Editing a minibinder against a Bacillaceae endonuclease domain-containing protein

The target was an endonuclease domain-containing protein from Bacillaceae, or possibly a single domain of it.

Target sequence: MERRLYNALVLNGYCVQTQVKCGPYRIDLVIGKLAIECDGKASHSFPSQKAHDRKKDAYLRKQGYKVVRISGNSIVNRMPQVLKRVKTRLN

Starting binder sequence: SMFKIMRAADIREYYRVRAKALKYIALSEAEASSGYDGKINRYVAEANKALERIQRLNRLIAEEENQ

The two are predicted to dock like this:
């Protein structure tokens, strides 16, 4: 859940922006140049959905973002590991 | 590193507001199971207020570290 991750990141000292527009896309959470995409429920692996994600990621990387995708299951069950991933990607 | 650019009073305020945010988040989650919407809305509002203050402090710290 996106709000749960936002709260955890702010409580851990990060300056977090939400719903950041970048060209034709909106980024769920941003810390500096780290784009954090919250996947909701387990998503289907349909080719069209993967292709959309690849296009979005390529565009964001072209704009200077690092992109991390974090599952809702990780947010609910493995928040310490999520926070470690964010810290590592910001270094 | 956060302590390098904050006065002691600011550090105490930061942790006090952080504790308030944690308290109201926990209260809002506990009340969600009871279905009493009035208290949930108040707890969420208090949590958001504290988180906004934490965000401003985080931003100031980040700006000082970039100078």
């Amino acid at each position: 859940m996106e709000r749960r991750l936002y709260n955890a990141l702010v409580l851990n000292g990060y300056c977090v922006q939400t719903q950041v527009k970048c060209g034709p896309y909106r980024i769920d959470l941003v810390i500096g140049k780290l784009a954090i995409e919250c996947d909701g429920k387990a998503s289907h692996s349909f080719p069209s959905q993967k292709a959309h994600d690849r296009k979005k990621d390529a565009y964001l990387r072209k704009q200077g973002y690092k992109v991390v995708r974090i599952s809702g299951n990780s947010i609910v069950n493995r928040m310490p590991q999520v926070l470690k991933r964010v810290k590592t990607r910001l270094n | 590193s956060m302590f390098k650019i904050m006065r002691a009073a600011d550090i105490r305020e930061y942790y006090r507001v952080r504790a308030k945010a944690l308290k109201y988040i926990a209260l809002s989650e506990a009340e969600a199971s009871s279905g009493y919407d009035g208290k949930i809305n108040r707890y969420v509002a208090e949590a958001n207020k504290a988180l906004e203050r934490i965000q401003r402090l985080n931003r100031l710290i980040a700006e000082e570290e970039n100078q």

Structures and binding outcomes alike were predictions, drawn from modelled interfaces rather than from measurement.

The first round made the binder edit I54->V, which was predicted to be neutral. I54, on the binder's second helix, rested against target V10, and valine did the same. Both side chains are branched and nonpolar, so the extra carbon of isoleucine was apparently dispensable. The starting design remained the template, the running best on which each new edit was made.

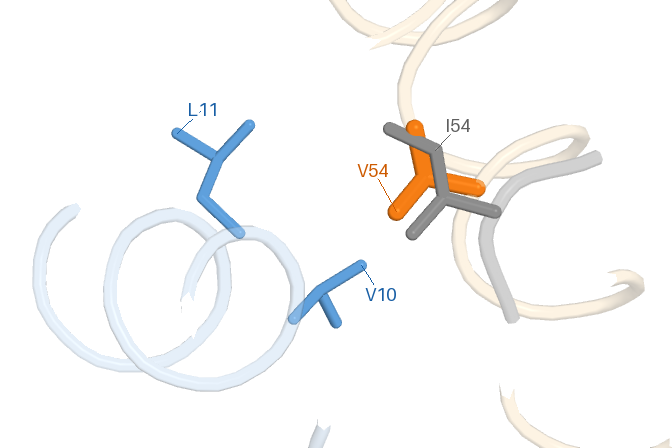
I54->V beside target V10 and L11, with the old side chain in gray, the new one in orange and target residues in blue. Here and below, any dashes link polar atoms that lie close in one sampled model; the text follows the consensus of the predictions, so the two can differ.

Round two tried R59->L, and predicted binding stayed about where it was. Arginine at this position, farther along the second helix, lay against target C15, and leucine kept that contact. This suggested that the contact relied on the hydrocarbon part of the side chain and had little need of the charge. The template kept R59.

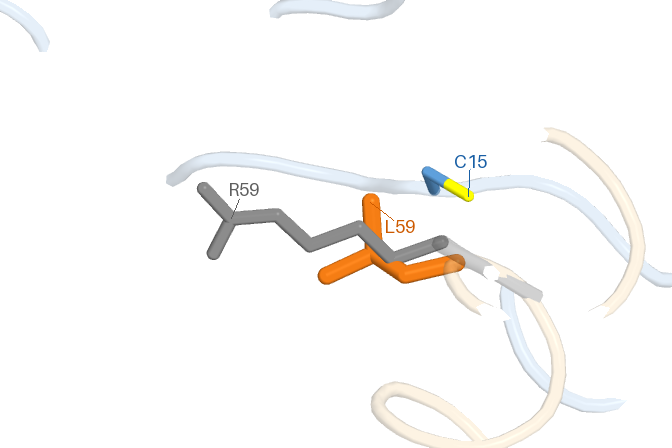
R59->L shown with target C15.

Round three combined Y14->F + N58->I + R59->A, giving what was expected to be a weaker binder. In the template, binder Y14 on the first helix grazed target V10 and G13, and R59 touched target C15. Binder N58, on the second helix, hydrogen-bonded to the backbone of target V10 and Y14 while sitting against target G13 and Y14. The variant could not be placed reliably on the target. An isoleucine side chain cannot make those hydrogen bonds, which made it a plausible cause, but the three edits could not be separated.

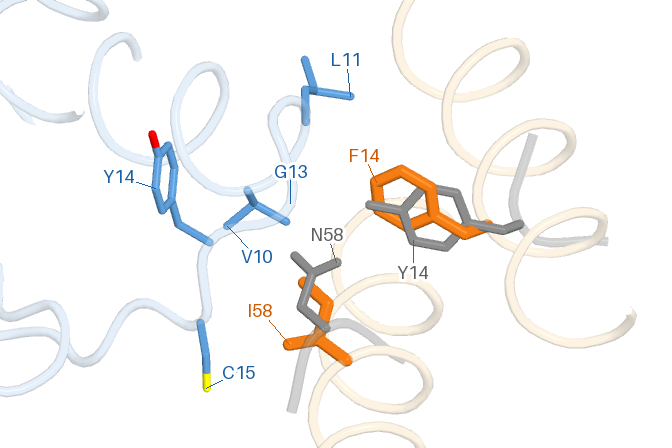
The binder edits N58->I and Y14->F near target V10, L11, G13, Y14 and C15.

In round four, the binder edit Y14->S was predicted to weaken binding. The tyrosine had only brushed target V10 and G13, yet with serine there was no trustworthy model of the complex. Such light contacts did not explain the result. A large side chain here may have sheltered the edge of the interface or supported the binder's own fold.

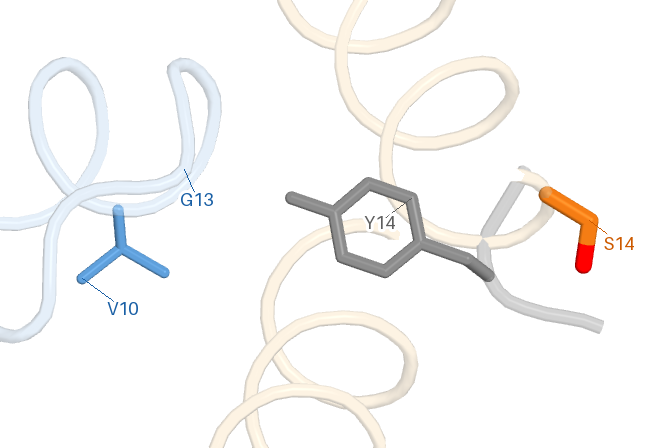
Y14->S on the binder, next to target V10 and G13.

Round five brought L27->K + N58->E + R59->E, and the variant was inferior by the score. Binder L27, on the first helix, had no persistent contact with the target, whereas N58 held the target backbone and R59 met target C15. No dependable binding geometry emerged. Glutamate lacks the hydrogen-bond donor of asparagine, and two adjacent negative charges might sit poorly near backbone carbonyls, although no single edit could be blamed.

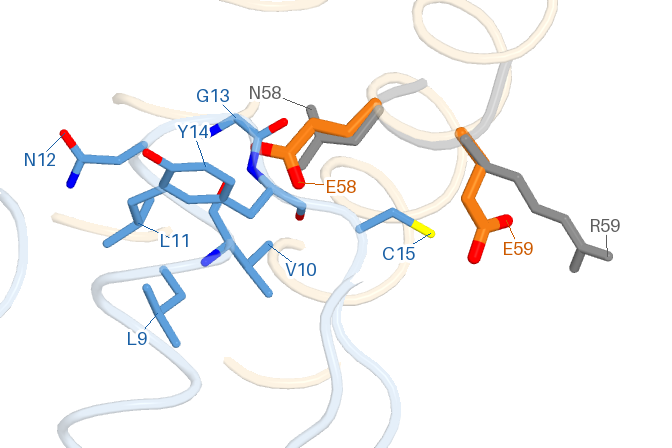
N58->E and R59->E near target V10, G13, Y14 and C15, with the variant laid onto the earlier design's pose.

The edit in round six, L51->K, was predicted to be deleterious. From the second helix, L51 had nestled against target N7, V10 and L11, and the lysine variant had no well-defined position on the target. The likely difficulty was bringing a charged group onto a largely nonpolar patch, where it would shed water with little in return. The starting design was still the template.

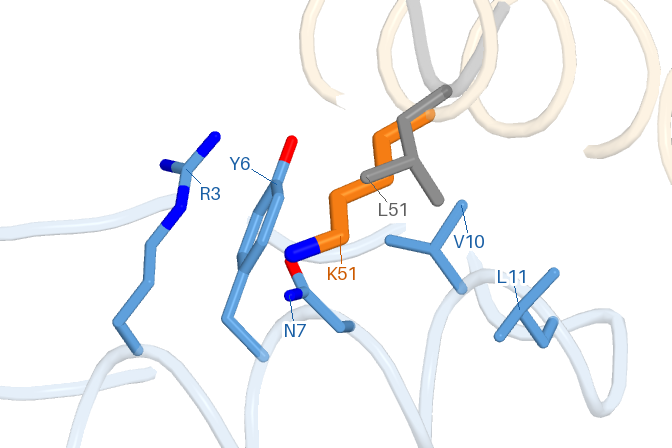
L51->K with target R3, Y6, N7, V10 and L11, the variant superimposed on the earlier design's pose.

Round seven made Q55->N, which was predicted to strengthen binding greatly. Q55, on the second helix, had hydrogen-bonded to target Y6 and to the backbone of target V16, and had leaned on target V10 and C15. Asparagine kept both hydrogen bonds and the V10 contact, and lay against target V16 in place of C15. Elsewhere, binder I25 lost touch with target N7. Since the hydrogen-bond partners were unchanged, the gain probably came from fit: the same amide on a side chain one carbon shorter may have bridged the target's helix and loop with less slack. This variant became the template.

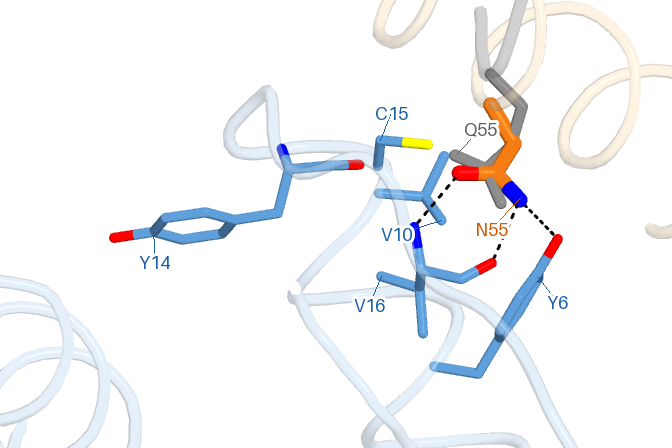
Q55->N among target Y6, V10, Y14, C15 and V16.

Round eight tested L22->M, with no real change in predicted binding. Leucine and methionine at this first-helix position both met target L11, and the variant also recovered the contact between binder I25 and target N7. One nonpolar side chain seemed to serve as well as the other, and the I25 contact appeared to matter little. The edit was not carried forward.

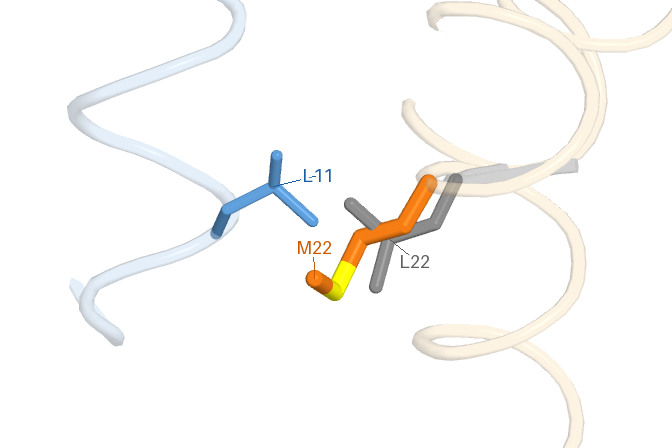
L22->M alongside target L11.

In round nine, I11->K + I40->A + R59->K was predicted to be beneficial. Binder positions 11 and 40, on the first and second helices, had no lasting contact with the target before or after. K59 lay against target C15 as arginine had, while binder N55 lost its packing against target V16 but kept the hydrogen bond. These contacts offered no clear reason for the gain, and the credit could not be assigned to any one edit. All three entered the template.

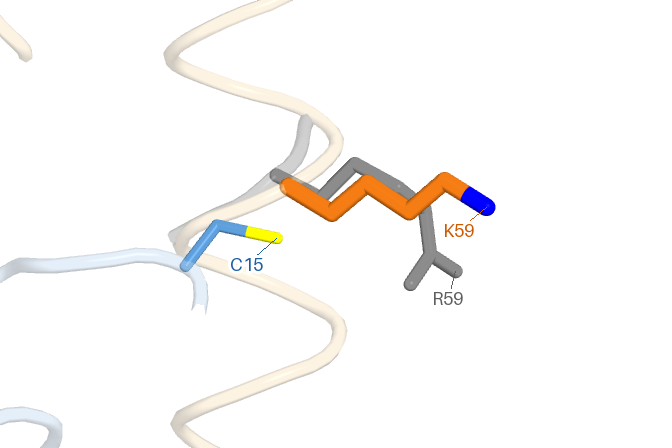
R59->K next to target C15.

Round ten introduced N55->T, and the result was expected to be a much weaker binder. Asparagine had linked target Y6 to the backbone of target V16 while touching V10, but the threonine variant could not be positioned with confidence. Threonine is polar too, yet it is shorter and branches close to the main chain, so its hydroxyl probably could not span the same two partners.

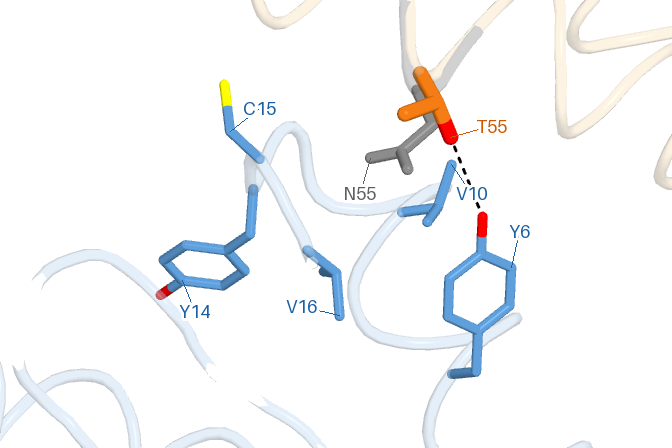
N55->T with target Y6, V10, Y14, C15 and V16.

Round eleven made the binder edit Y14->R, which was superior by the score. Where tyrosine had skimmed target V10 and G13, arginine skimmed only G13. Other changes lay farther off: binder E52 gained a hydrogen bond to target Y6, and binder L22 drew back from target L11. The benefit may therefore have been indirect, perhaps through a small shift in how the helices sat. Taken with the serine result, it hinted that a long side chain was useful here and that a ring was not required. R14 joined the template.

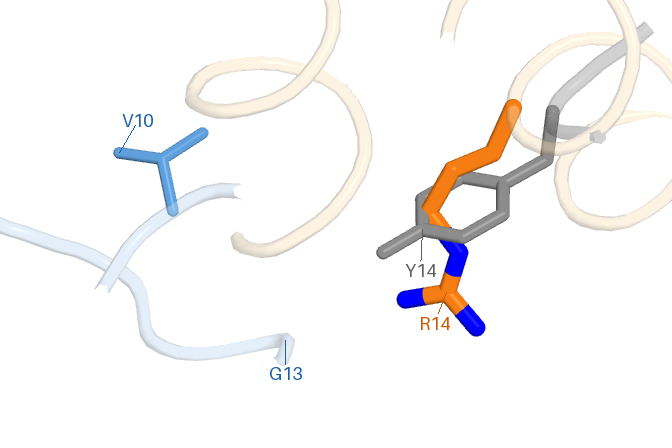
Y14->R on the binder, near target V10 and G13.

For round twelve the edit was N58->R, predicted to weaken binding sharply. In this template, N58 hydrogen-bonded to the backbone of target V10 and Y14 and fitted against the target loop at G13, Y14 and C15. With arginine, no reliable arrangement of the complex was found. Arginine can donate hydrogen bonds, but it was probably too long and bulky for a site where a compact amide sat close to the main chain.

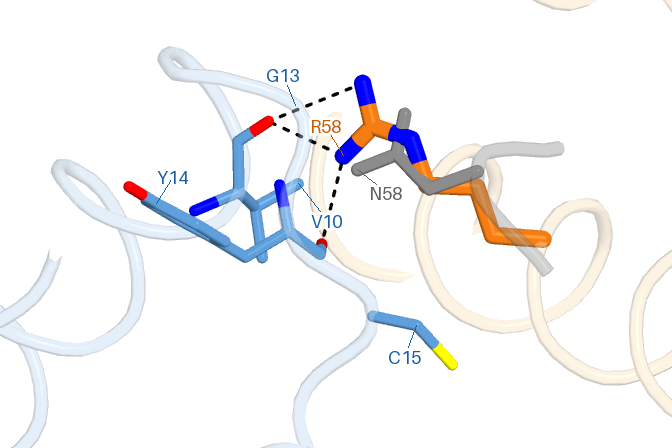
N58->R beside target V10, G13, Y14 and C15.

Round thirteen put back the starting residue with N55->Q, and this was far inferior by the score. Glutamine still hydrogen-bonded to the backbone of target V16 and touched target V10, C15 and V16. However, neither it nor binder E52 now hydrogen-bonded to target Y6. Broader packing evidently did not make up for a less well placed amide, and the preference for asparagine seen in round seven held in this altered background.

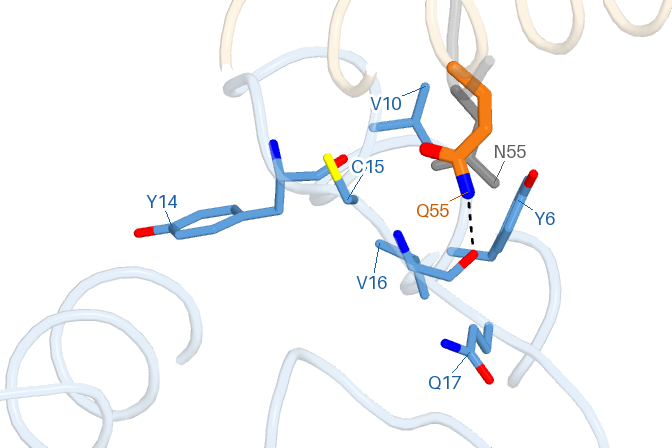
N55->Q shown with target Y6, V10, C15, V16 and Q17.

Round fourteen joined L51->Y + E52->S + N55->L, a set predicted to be strongly deleterious. In the template, L51 lay against target N7 and L11, and E52 formed a salt bridge with target R3 while both hydrogen-bonding to and resting on target Y6. Binder N55 connected that tyrosine to the backbone of target V16. The variant gave no credible bound structure. Serine cannot form the salt bridge and leucine has no polar group, so much of this network was probably lost, though each edit's share remained unknown.

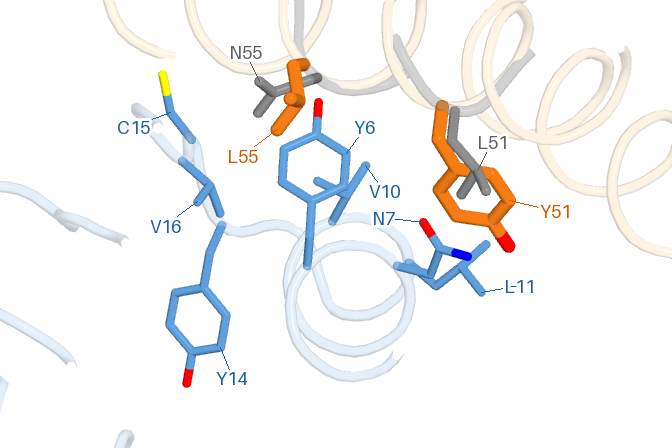
L51->Y and N55->L near target Y6, N7, V10, L11 and V16, with the variant overlaid on the earlier design's pose.

With L22->H + N58->R + K59->N, round fifteen produced what was expected to be a far weaker binder. Binder L22 had been only just in reach of target L11, N58 had gripped the target backbone, and K59 had rested on target C15. The placement of the variant was too uncertain to read new contacts from it. N58->R alone had already caused a large predicted loss, so this round said little about the other two edits.

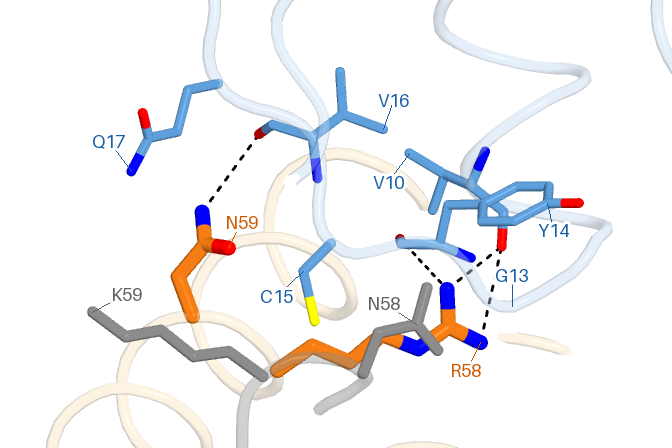
N58->R and K59->N by target V10, G13, Y14, C15 and V16.

Round sixteen tried L22->V + L51->M + N58->H, which was predicted to weaken binding substantially. V22 reached target L11, and M51 touched target V10 as well as leucine's partners, N7 and L11. H58 stayed against target G13, Y14 and C15 and kept the hydrogen bond to the V10 backbone, but lacked the one to the backbone of target Y14. That missing bond was a reasonable suspect, since a histidine ring cannot reproduce the geometry of an amide, but the accompanying edits could also have contributed.

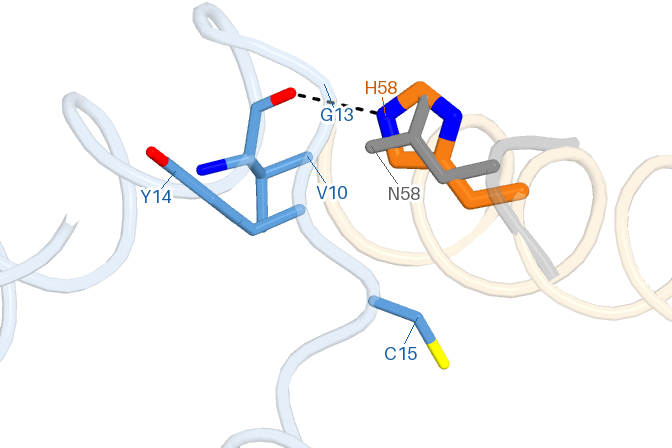
N58->H against target V10, G13, Y14 and C15.

In round seventeen, L51->Y on its own was inferior by the score. Tyrosine retained the contacts with target N7 and L11 and added V10. Binder N48 came to lie against target R3, while binder K59 parted from target C15. A gain at one end of the interface and a loss at the other suggested that the bulky ring had tilted the second helix. The template kept leucine.

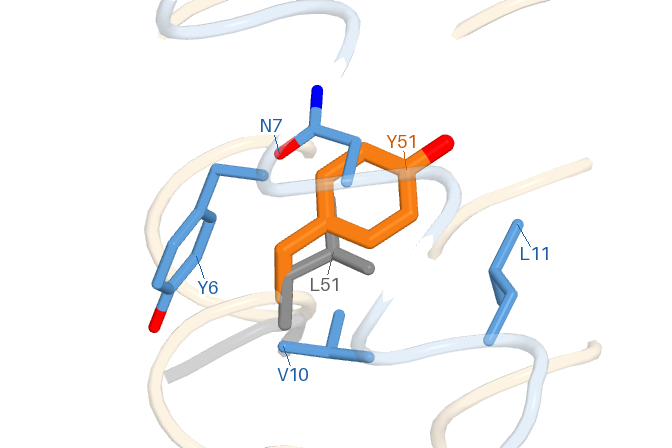
L51->Y among target Y6, N7, V10 and L11.

Round eighteen made V44->T, and the edit was predicted to be neutral. Neither valine nor threonine at this second-helix position made a sustained contact with the target. The two are similar in shape, and a hydroxyl away from the interface seemed to make no difference. The template was unchanged.

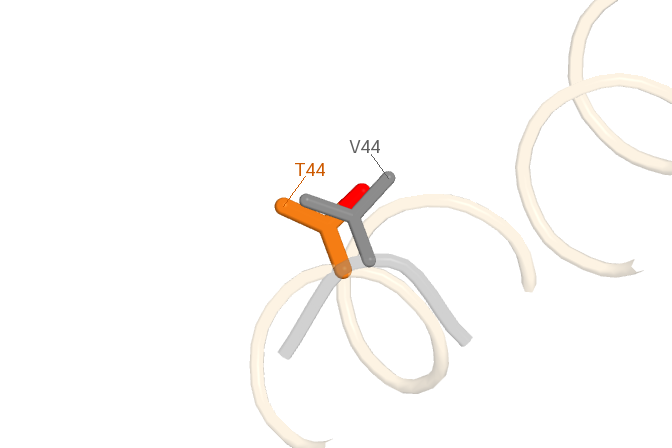
V44->T, with no target residue close enough to be drawn.

Round nineteen tested N55->E, which was predicted to be severely deleterious. Asparagine had hydrogen-bonded to target Y6 and the backbone of target V16, whereas the glutamate variant had no convincing placement. Glutamate has the extra length already disfavored in glutamine, and it replaces the amide with a charged group that normally can only accept hydrogen bonds. Either feature could have spoiled the fit.

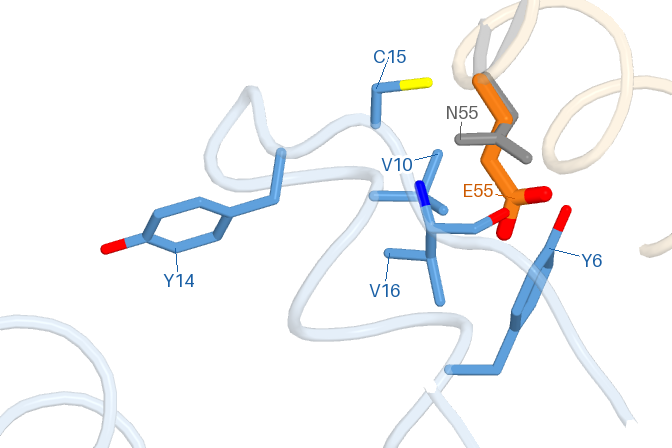
N55->E near target Y6, V10, Y14, C15 and V16, with the variant laid onto the earlier design's pose.

The best design overall was the template established in round eleven, carrying I11->K + Y14->R + I40->A + Q55->N + R59->K. It was expected to be a much stronger binder than the starting design, and its interface was modelled with confidence.

Final binder sequence: SMFKIMRAADKRERYRVRAKALKYIALSEAEASSGYDGKANRYVAEANKALERINRLNKLIAEEENQ

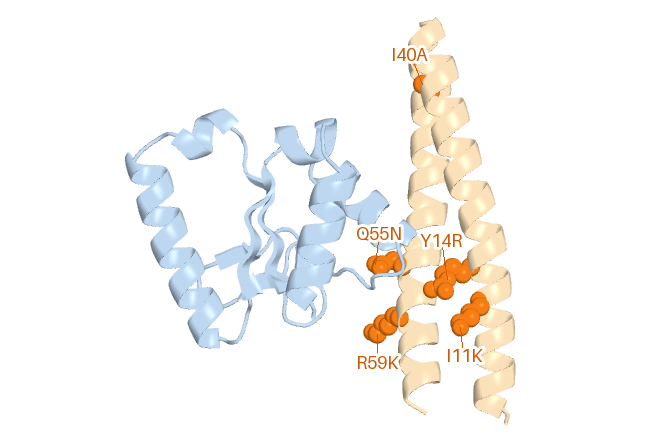
The whole final complex, with the target in pale blue, the binder in pale orange and the side chains that differ from the start as orange spheres.

The predictions favored a binder that laid one helix across the target's helical residues R3, Y6, N7, V10 and L11 and the following loop from G13 to V16. The clearest preference was for short amides at binder positions 55 and 58, both hydrogen-bonding to the target backbone. At 55, asparagine also reached target Y6, and glutamine, threonine and glutamate each brought a large predicted loss. At 58, every variant lacking asparagine fared worse, although only arginine was tested alone.

Around those two residues, the predictions favored moderately sized nonpolar side chains: leucine at binder position 51 against target N7 and L11, and isoleucine or valine at 54 against target V10. Binder E52 paired with target R3 and Y6, though its contribution was never isolated. The edges of the binder were more forgiving, with arginine, lysine or leucine able to meet target C15 from position 59, and arginine preferred at position 14 despite little direct contact. The changes to avoid, by these predictions, were lysine or a bulky ring at 51, a residue as small as serine at 14, and departures from the length or chemistry of asparagine at 55 and 58.